An isoleucine sits on a β-strand of our target, a Cys-tRNA(Pro)/Cys-tRNA(Cys) deacylase from Acidimicrobiales. It offers a binder two different things: a backbone that can make hydrogen bonds and a hydrophobic side chain to lean against. We are going to follow a nanobody of 125 residues as it changes around this site. All the structures and binding outcomes here are predicted by a computer model, and none has been measured in an assay.

Here is the target: MTPAIRIAEAAEITIGIHHYEHDPSNQQYGLEAAEALGVPVDSVFKTLVIDLGDSHENHSAIAVIPVSKTLNLKAAAMALGRKNATMTQPKKAERITGYVRGGISPLGTRTALDTVIDLSSSKIGRLYCSGGKRGLDISIELEDLLQLTNAKLAPIAK

And here is the starting nanobody: DVQLVESGGGLVQPGGSLRLSCAASGRTSSIKVMGWFRQAPGKEREFVVAISGHIIFEDAVSLEGRFTISRDNAKNTVYLQINSLRPEDTAVYYCASGTDEDVLLYRLEDGFDYWGQGTLVTVSS

Folding the sequences together gives this model.
């Protein structure tokens, strides 16, 4: 079990596990998942790690947005009470989360991270996101994801 | 050992529903995952859905929302509810159980050690 799956099971929250055949040469992980699973692309979310740029401390956070969209870094920072944000370097993101790139789940990260989820998720009943491995997605109800992450909802995708 | 007995198959009309049951006996405390496969005439056996605790293992078949797995732990029984039946759902449906749900994260078919005899579902055309 991945850390993401273990946390959901420990909380007695029902999740779906969805396998798809991952092409190792394909770097568009979220779009690959949406196509392979045959689900609406707007219901598939990617997990991005960001650094919040307060002048004297590194603070990393998670932003969860639709795979078809890009992150509005300023909006994500504001939602988390900070002035600016930058994308976390891949090796740092892997170290902080304990996951590999393309398989980063918003659940079960090695270090507890503040999380913001794009507001578009509120129109979706069941979200698809990484299960903690490439070629593995989970599906989960938004309310359950919010419970497990203590995430904020904000319009952070563009 | 684990013994698995399916029931509930039969002949149904298109658009109908069936509920299949799979009762487990023997060394049931070793069971970590139970699931359903199906094999249509002339085709390879394919995974339908499985359950372990609160975790539901799905693929494209179950994503149509027509196939729902549930369990009754007190009876060591799992159920497969099949709704809106179509002629292409005609198959022998097999129950399977396994002792290590982590294998299902890699290879769905390798996660199952014990198999039932199958129950035939026929959807008239």

Numbering runs sequentially along each chain, without an antibody scheme. At the start, the binder's CDR2 loop lies alongside the target's strand, with His54, Ile56 and Glu58 making backbone hydrogen bonds to target Ile15 and Ile17. The binder's Ile55 rests among target Ile5, Glu9, Ile15 and Ile17, while its CDR3 loop reaches target Met1, His19 and Leu136. Each new design is made from the best so far, which we call the baseline, and is compared with it.

We begin in the binder's CDR3 with Asp102→Tyr, which is predicted to destabilize the complex severely. The aspartate lies against target Met1 and hydrogen-bonds to its backbone. With tyrosine, the nanobody can no longer be placed with confidence. A bulky aromatic ring may fit poorly where a short, charged side chain sat, but we have no reliable contacts to check that against.

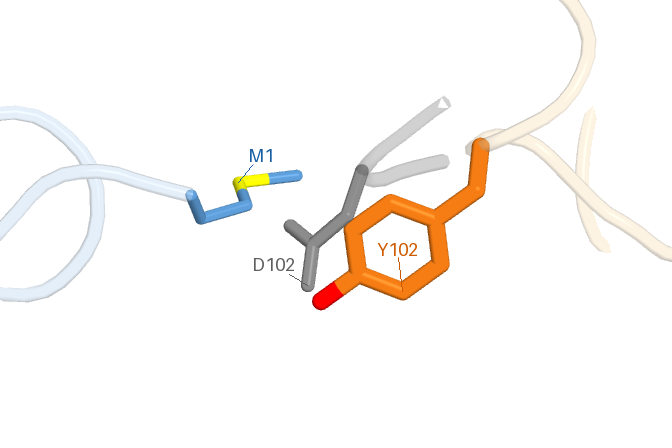
The binder's Asp102→Tyr is shown near target Met1, with the old side chain in gray, the new one in orange and the target in blue. Only one of the repeated predictions is pictured each time, with dashes for its possible hydrogen bonds; the text follows the consensus of the predictions, so the two can differ.

Next we pair Ile55→Leu in CDR2 with Leu108→Asn in CDR3. Predicted affinity rises sharply, and this becomes the baseline. Leu55 touches the same target residues as the isoleucine, while Asn108 gives up the leucine's contact with target His19. Nearby, the binder's Val103 takes over from Glu101 and Asp102 against target Met1, and its Glu58 gains a backbone hydrogen bond to target His18. Leucine branches farther from the backbone than isoleucine and may settle more comfortably between the target's helix and strand. The substitutions arrive together, though, so neither can claim the gain.

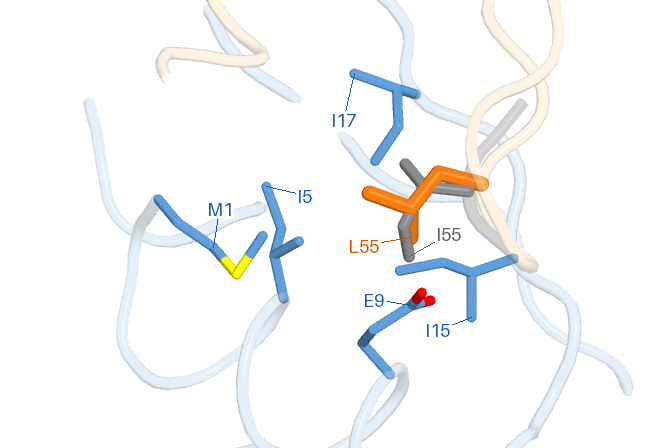
The binder's Ile55→Leu is shown among target Met1, Ile5, Glu9, Ile15 and Ile17.

Now take Leu55→Asn. This design ranks far worse. The leucine lies against target Ile5, Ile15 and Ile17, and with asparagine no dependable binding arrangement emerges. The two side chains are similar in size, so polarity is the likely problem: burying an amide strips away its water, and isoleucine side chains offer no hydrogen bonds in return.

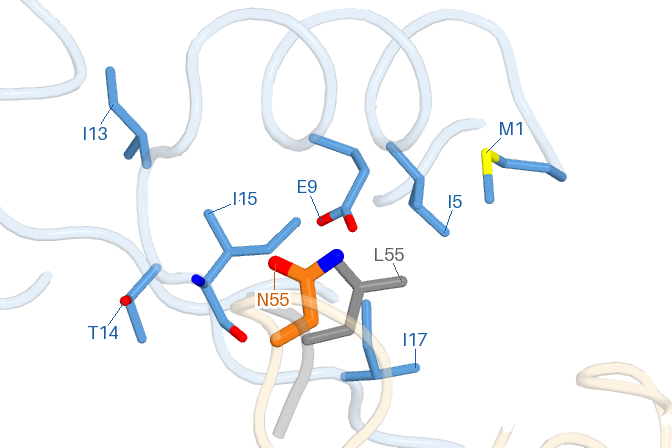
The Leu55→Asn design is laid onto the baseline's pose, with target Met1, Ile5, Glu9, Ile13, Thr14, Ile15 and Ile17.

What about Leu55→Ala? The predicted effect is negative, though less so than with asparagine. Alanine still touches target Ile17 but falls short of Ile5, Glu9 and Ile15. CDR3 picks up some contacts, while the binder's framework residue Leu63 leaves target Leu37. Taken together, these designs suggest that position 55 needs both hydrophobicity and enough bulk to span the patch. We keep the leucine.

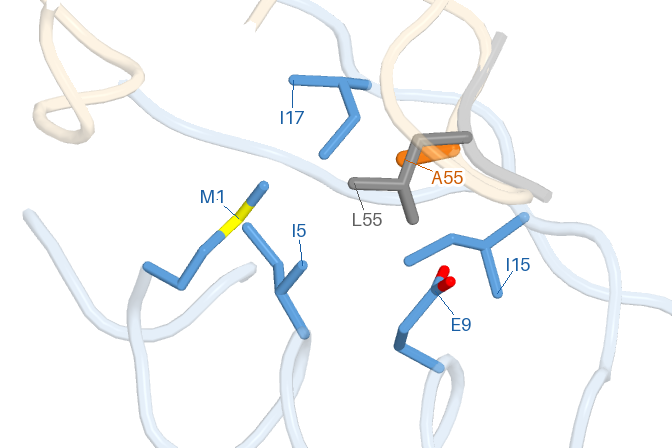
The binder's Leu55→Ala is shown with target Met1, Ile5, Glu9, Ile15 and Ile17.

Still in CDR2, we combine Gly53→Leu with Phe57→Tyr, and predicted affinity falls steeply. In the baseline, Gly53 grazes target Glu9 and Phe57 leans on target Ile17. Now the nanobody docks differently. Leu53 finds no lasting partner, while Tyr57 pairs its backbone with target Ile15 and Ile17 and hydrogen-bonds to target Arg126 and Ser139. Notice that one residue can gain contacts while the whole design loses ground. Either the loss of glycine's flexibility or the new hydroxyl could be behind the shift.

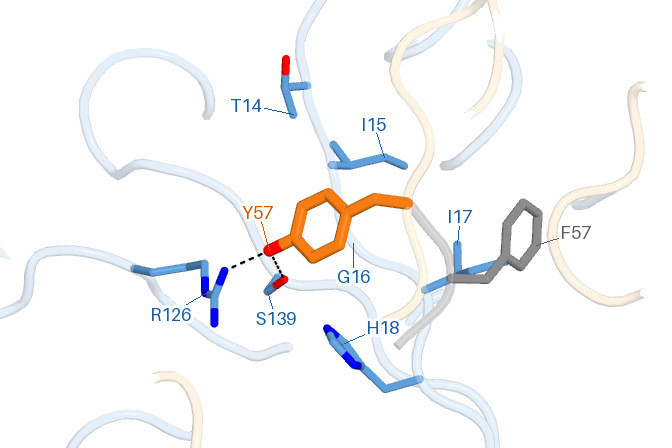
The binder's Phe57→Tyr is shown with target Thr14 through His18, Arg126 and Ser139.

We turn to His54→Arg, in the same loop. It is predicted to stabilize the complex, and we carry it forward. The histidine contacts target Glu9 and Glu12. Arginine keeps the backbone pairing with target Ile15, but leaves Glu9 and stretches along the target loop of Glu12, Ile13 and Thr14, hydrogen-bonding to Thr14 and to the backbone of Glu12. Its length and its hydrogen-bond donors probably suit that loop. Positive charge may also be welcome near the glutamates, although no salt bridge appears.

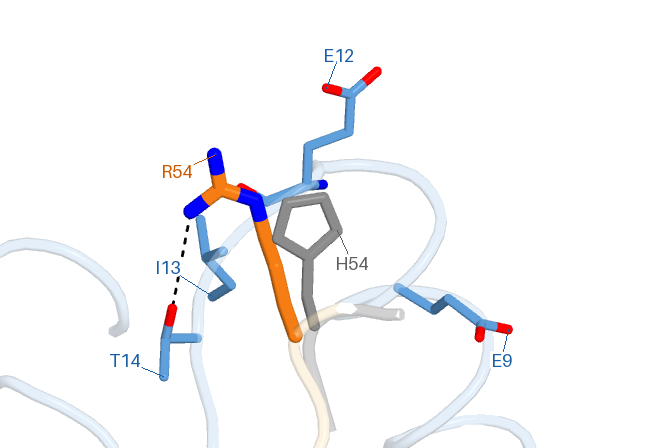
The binder's His54→Arg is shown beside target Glu9, Glu12, Ile13 and Thr14.

The next design has Ser52→Leu in CDR2 and Leu105→Phe in CDR3. The pair is expected to hurt a great deal. Neither position holds a consistent contact with the target, before or after. What we do see is the binder's neighboring Leu104 losing its hold on target Met1 and Leu136. That hints at a change in loop shape, but the contacts do not fully explain so large a drop.

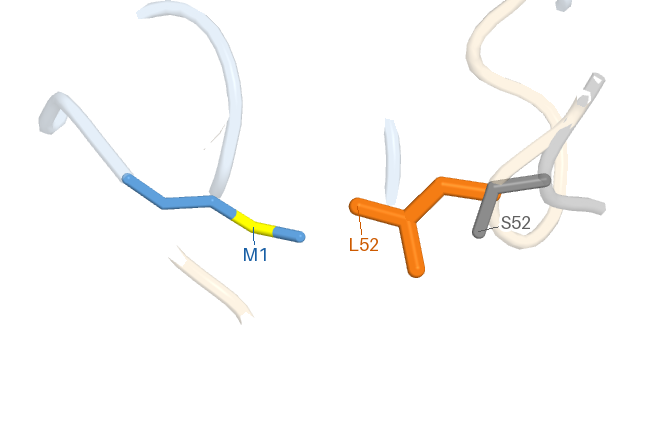
The binder's Ser52→Leu is shown with target Met1.

From the same baseline, we make Ser52→Leu, Leu105→Phe and Asn108→Leu together. This design ranks better and becomes the baseline. Where Leu105 had no stable partner, Phe105 now lies against target Met1, Ile5 and Ile17, and its backbone hydrogen-bonds to target Lys133. The binder's Leu104 gains a backbone hydrogen bond to target His19, and its Glu58 forms a salt bridge with target Arg126. There are possible costs: binder Val103 and Leu104 leave target Met1, and binder Glu101 approaches the like charge of target Glu9.

The only difference from the previous design is the return of leucine at 108, so in this background that substitution accounts for the turnaround. Yet Leu108 merely brushes target His19, and Leu52 still has no regular contact. A reasonable inference is that Leu108 acts indirectly, shaping CDR3 so that the phenylalanine can reach the hydrophobic patch.

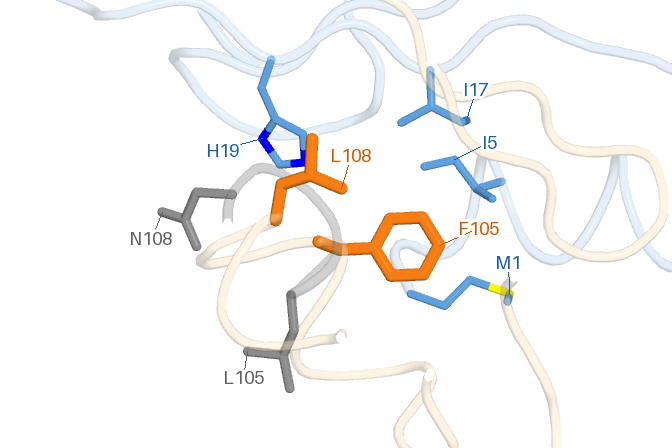
The binder's Leu105→Phe and Asn108→Leu are shown with target Met1, Ile5, Ile17 and His19, the old binder laid onto the new pose.

Now consider Leu55→Ile, Val103→Ile and Phe105→Leu, each an exchange of one hydrophobic residue for another. The predicted effect is strongly negative. In the baseline, Leu55 and Phe105 both cover target Ile5 and Ile17, while Val103 has no persistent contact. The new design yields no trustworthy placement. Undoing the fit at 55 and 105 is a plausible cause, though we cannot separate these from each other or from the change at 103.

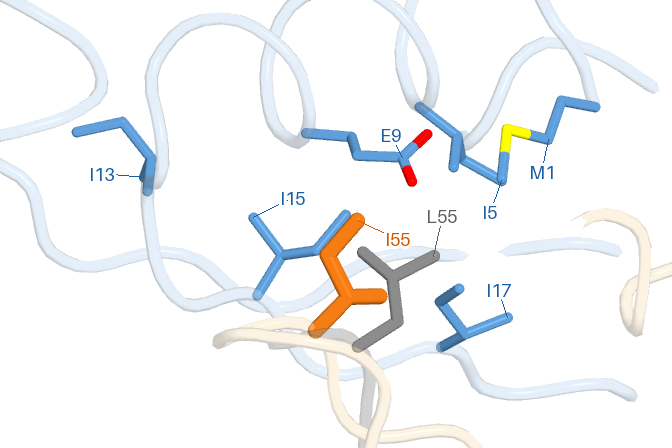
The binder's Leu55→Ile is shown among target Met1, Ile5, Glu9, Ile13, Ile15 and Ile17.

Within CDR3, we try Asp102→Phe with Tyr106→Gln, and the design ranks far worse. The original residues only skim the target, Asp102 at Met1 and Tyr106 at His19 and Lys133. Phe102 finds nothing to hold, and Gln106 just reaches target His19. The visible losses are over in CDR2, where Arg54 leaves target Ile13 and Thr14 and loses its backbone pairing with Ile15. Changes at the rim of one loop can apparently alter how another is seated.

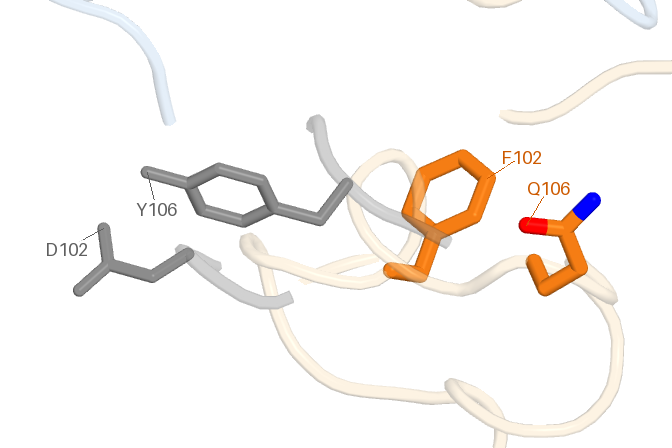
The binder's Tyr106→Gln and Asp102→Phe are shown with the old binder laid onto the new pose and no target residue near enough to draw.

Back in CDR2, we make Arg54→Gln. Predicted affinity falls a long way. Arginine runs along target Glu12, Ile13 and Thr14, whereas with glutamine the binder's position becomes uncertain. Glutamine can donate hydrogen bonds too, but it is shorter and neutral. Since histidine also supported a defined complex in earlier designs, length alone is unlikely to be the explanation. A broad, flat group able to carry positive charge may matter.

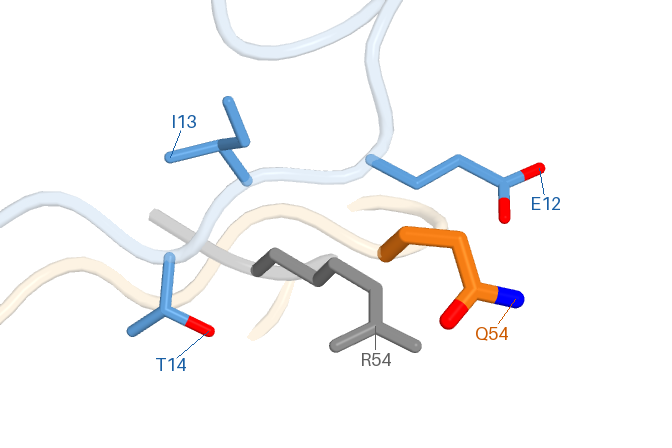
The binder's Arg54→Gln is shown beside target Glu12, Ile13 and Thr14.

Two residues along, Ile56→Pro is predicted to destabilize the complex greatly. The binder's Ile56 pairs its backbone with target Ile15 and Ile17, and the proline design has no convincing docked structure. Proline lacks an amide hydrogen and restricts the backbone's shape, so it most likely breaks the pairing between the strands.

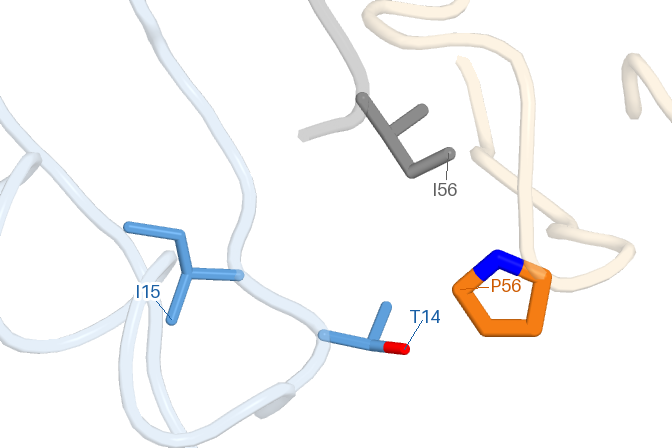
The Ile56→Pro design is laid onto the baseline's pose, next to target Thr14 and Ile15.

Next door, Phe57→Thr is expected to hurt badly. The binder's ring rests on target Ile17, and without it the prediction settles on no clear arrangement. Threonine is generally comfortable in β-strands, so the likelier trouble is that a small, partly polar side chain cannot replace the ring's hydrophobic surface.

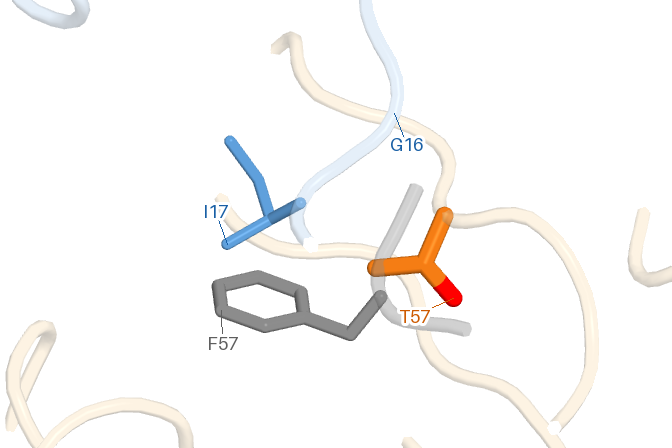
The Phe57→Thr design is laid onto the baseline's pose, next to target Gly16 and Ile17.

In CDR3, we combine Leu104→Thr with Phe105→Thr. This one ranks worse. Position 104 loses its backbone hydrogen bond to target His19, and position 105 loses target Met1, Ile5, Ile17 and Lys133. The threonines make only glancing contacts. Binder Glu101 is no longer close to target Glu9, but any relief seems too small to compensate. Uncovering the hydrophobic patch probably contributes, although the two substitutions are not tested apart.

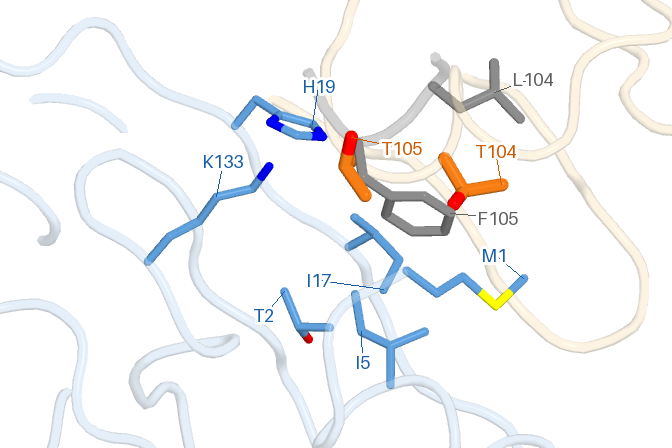
The binder's Phe105→Thr and Leu104→Thr are shown with target Met1, Thr2, Ile5, Ile17, His19 and Lys133.

Now we pair Arg54→Tyr with Leu55→Met in CDR2. The predicted effect is negative, and large. Tyrosine keeps the backbone pairing with target Ile15 and hydrogen-bonds to Glu12, but no longer covers Ile13 and Thr14. Methionine retains the leucine's partners and adds target Met1. Meanwhile, binder Phe105 slips off target Ile17, and binder Leu104 loses its bond to target His19. Poorer coverage of the target loop, or methionine crowding CDR3, could be responsible. The baseline stands.

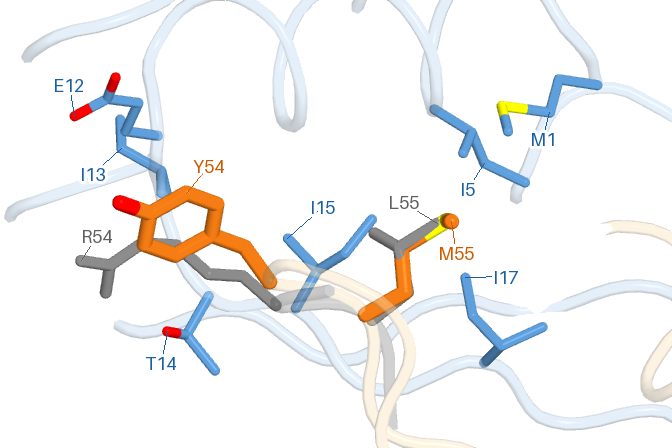
The binder's Arg54→Tyr and Leu55→Met are shown with target Met1, Ile5, Glu12 through Ile15, and Ile17.

The best design overall therefore carries Ser52→Leu, His54→Arg, Ile55→Leu and Leu105→Phe, with position 108 back at its original leucine. It ranks far better than the start, and its interface is predicted with confidence.

Here is its sequence: DVQLVESGGGLVQPGGSLRLSCAASGRTSSIKVMGWFRQAPGKEREFVVAILGRLIFEDAVSLEGRFTISRDNAKNTVYLQINSLRPEDTAVYYCASGTDEDVLFYRLEDGFDYWGQGTLVTVSS

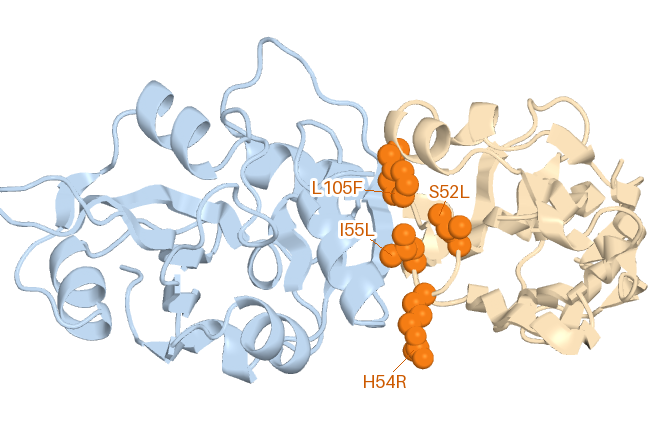
The whole final complex is shown with the target in pale blue, the binder in pale orange and the side chains that differ from the start as orange spheres.

So what does this target want from a binder? The predictions favor a CDR2 that pairs like a strand with target Ile15 and Ile17, through the backbones of positions 54, 56 and 58. Along it, they favor a long, positively charged arginine at 54 for the target's loop, a hydrophobic leucine at 55 between helix and strand, and a phenylalanine ring at 57 over target Ile17. The binder's Glu58 meets target Arg126, and its Leu63 rests against target His18, Leu37 and Tyr128, though neither position was varied. In CDR3, the predictions favor phenylalanine at 105 on target Met1, Ile5 and Ile17, provided leucine accompanies it at 108.

They argue against proline in the paired strand, a small or polar residue at 55, glutamine at 54, threonine at 57 and tyrosine at 102. Less directly, they also discourage threonines at 104 and 105. Above all, they favor keeping the backbones paired while both loops bring well-fitted hydrophobic side chains onto the target's isoleucines.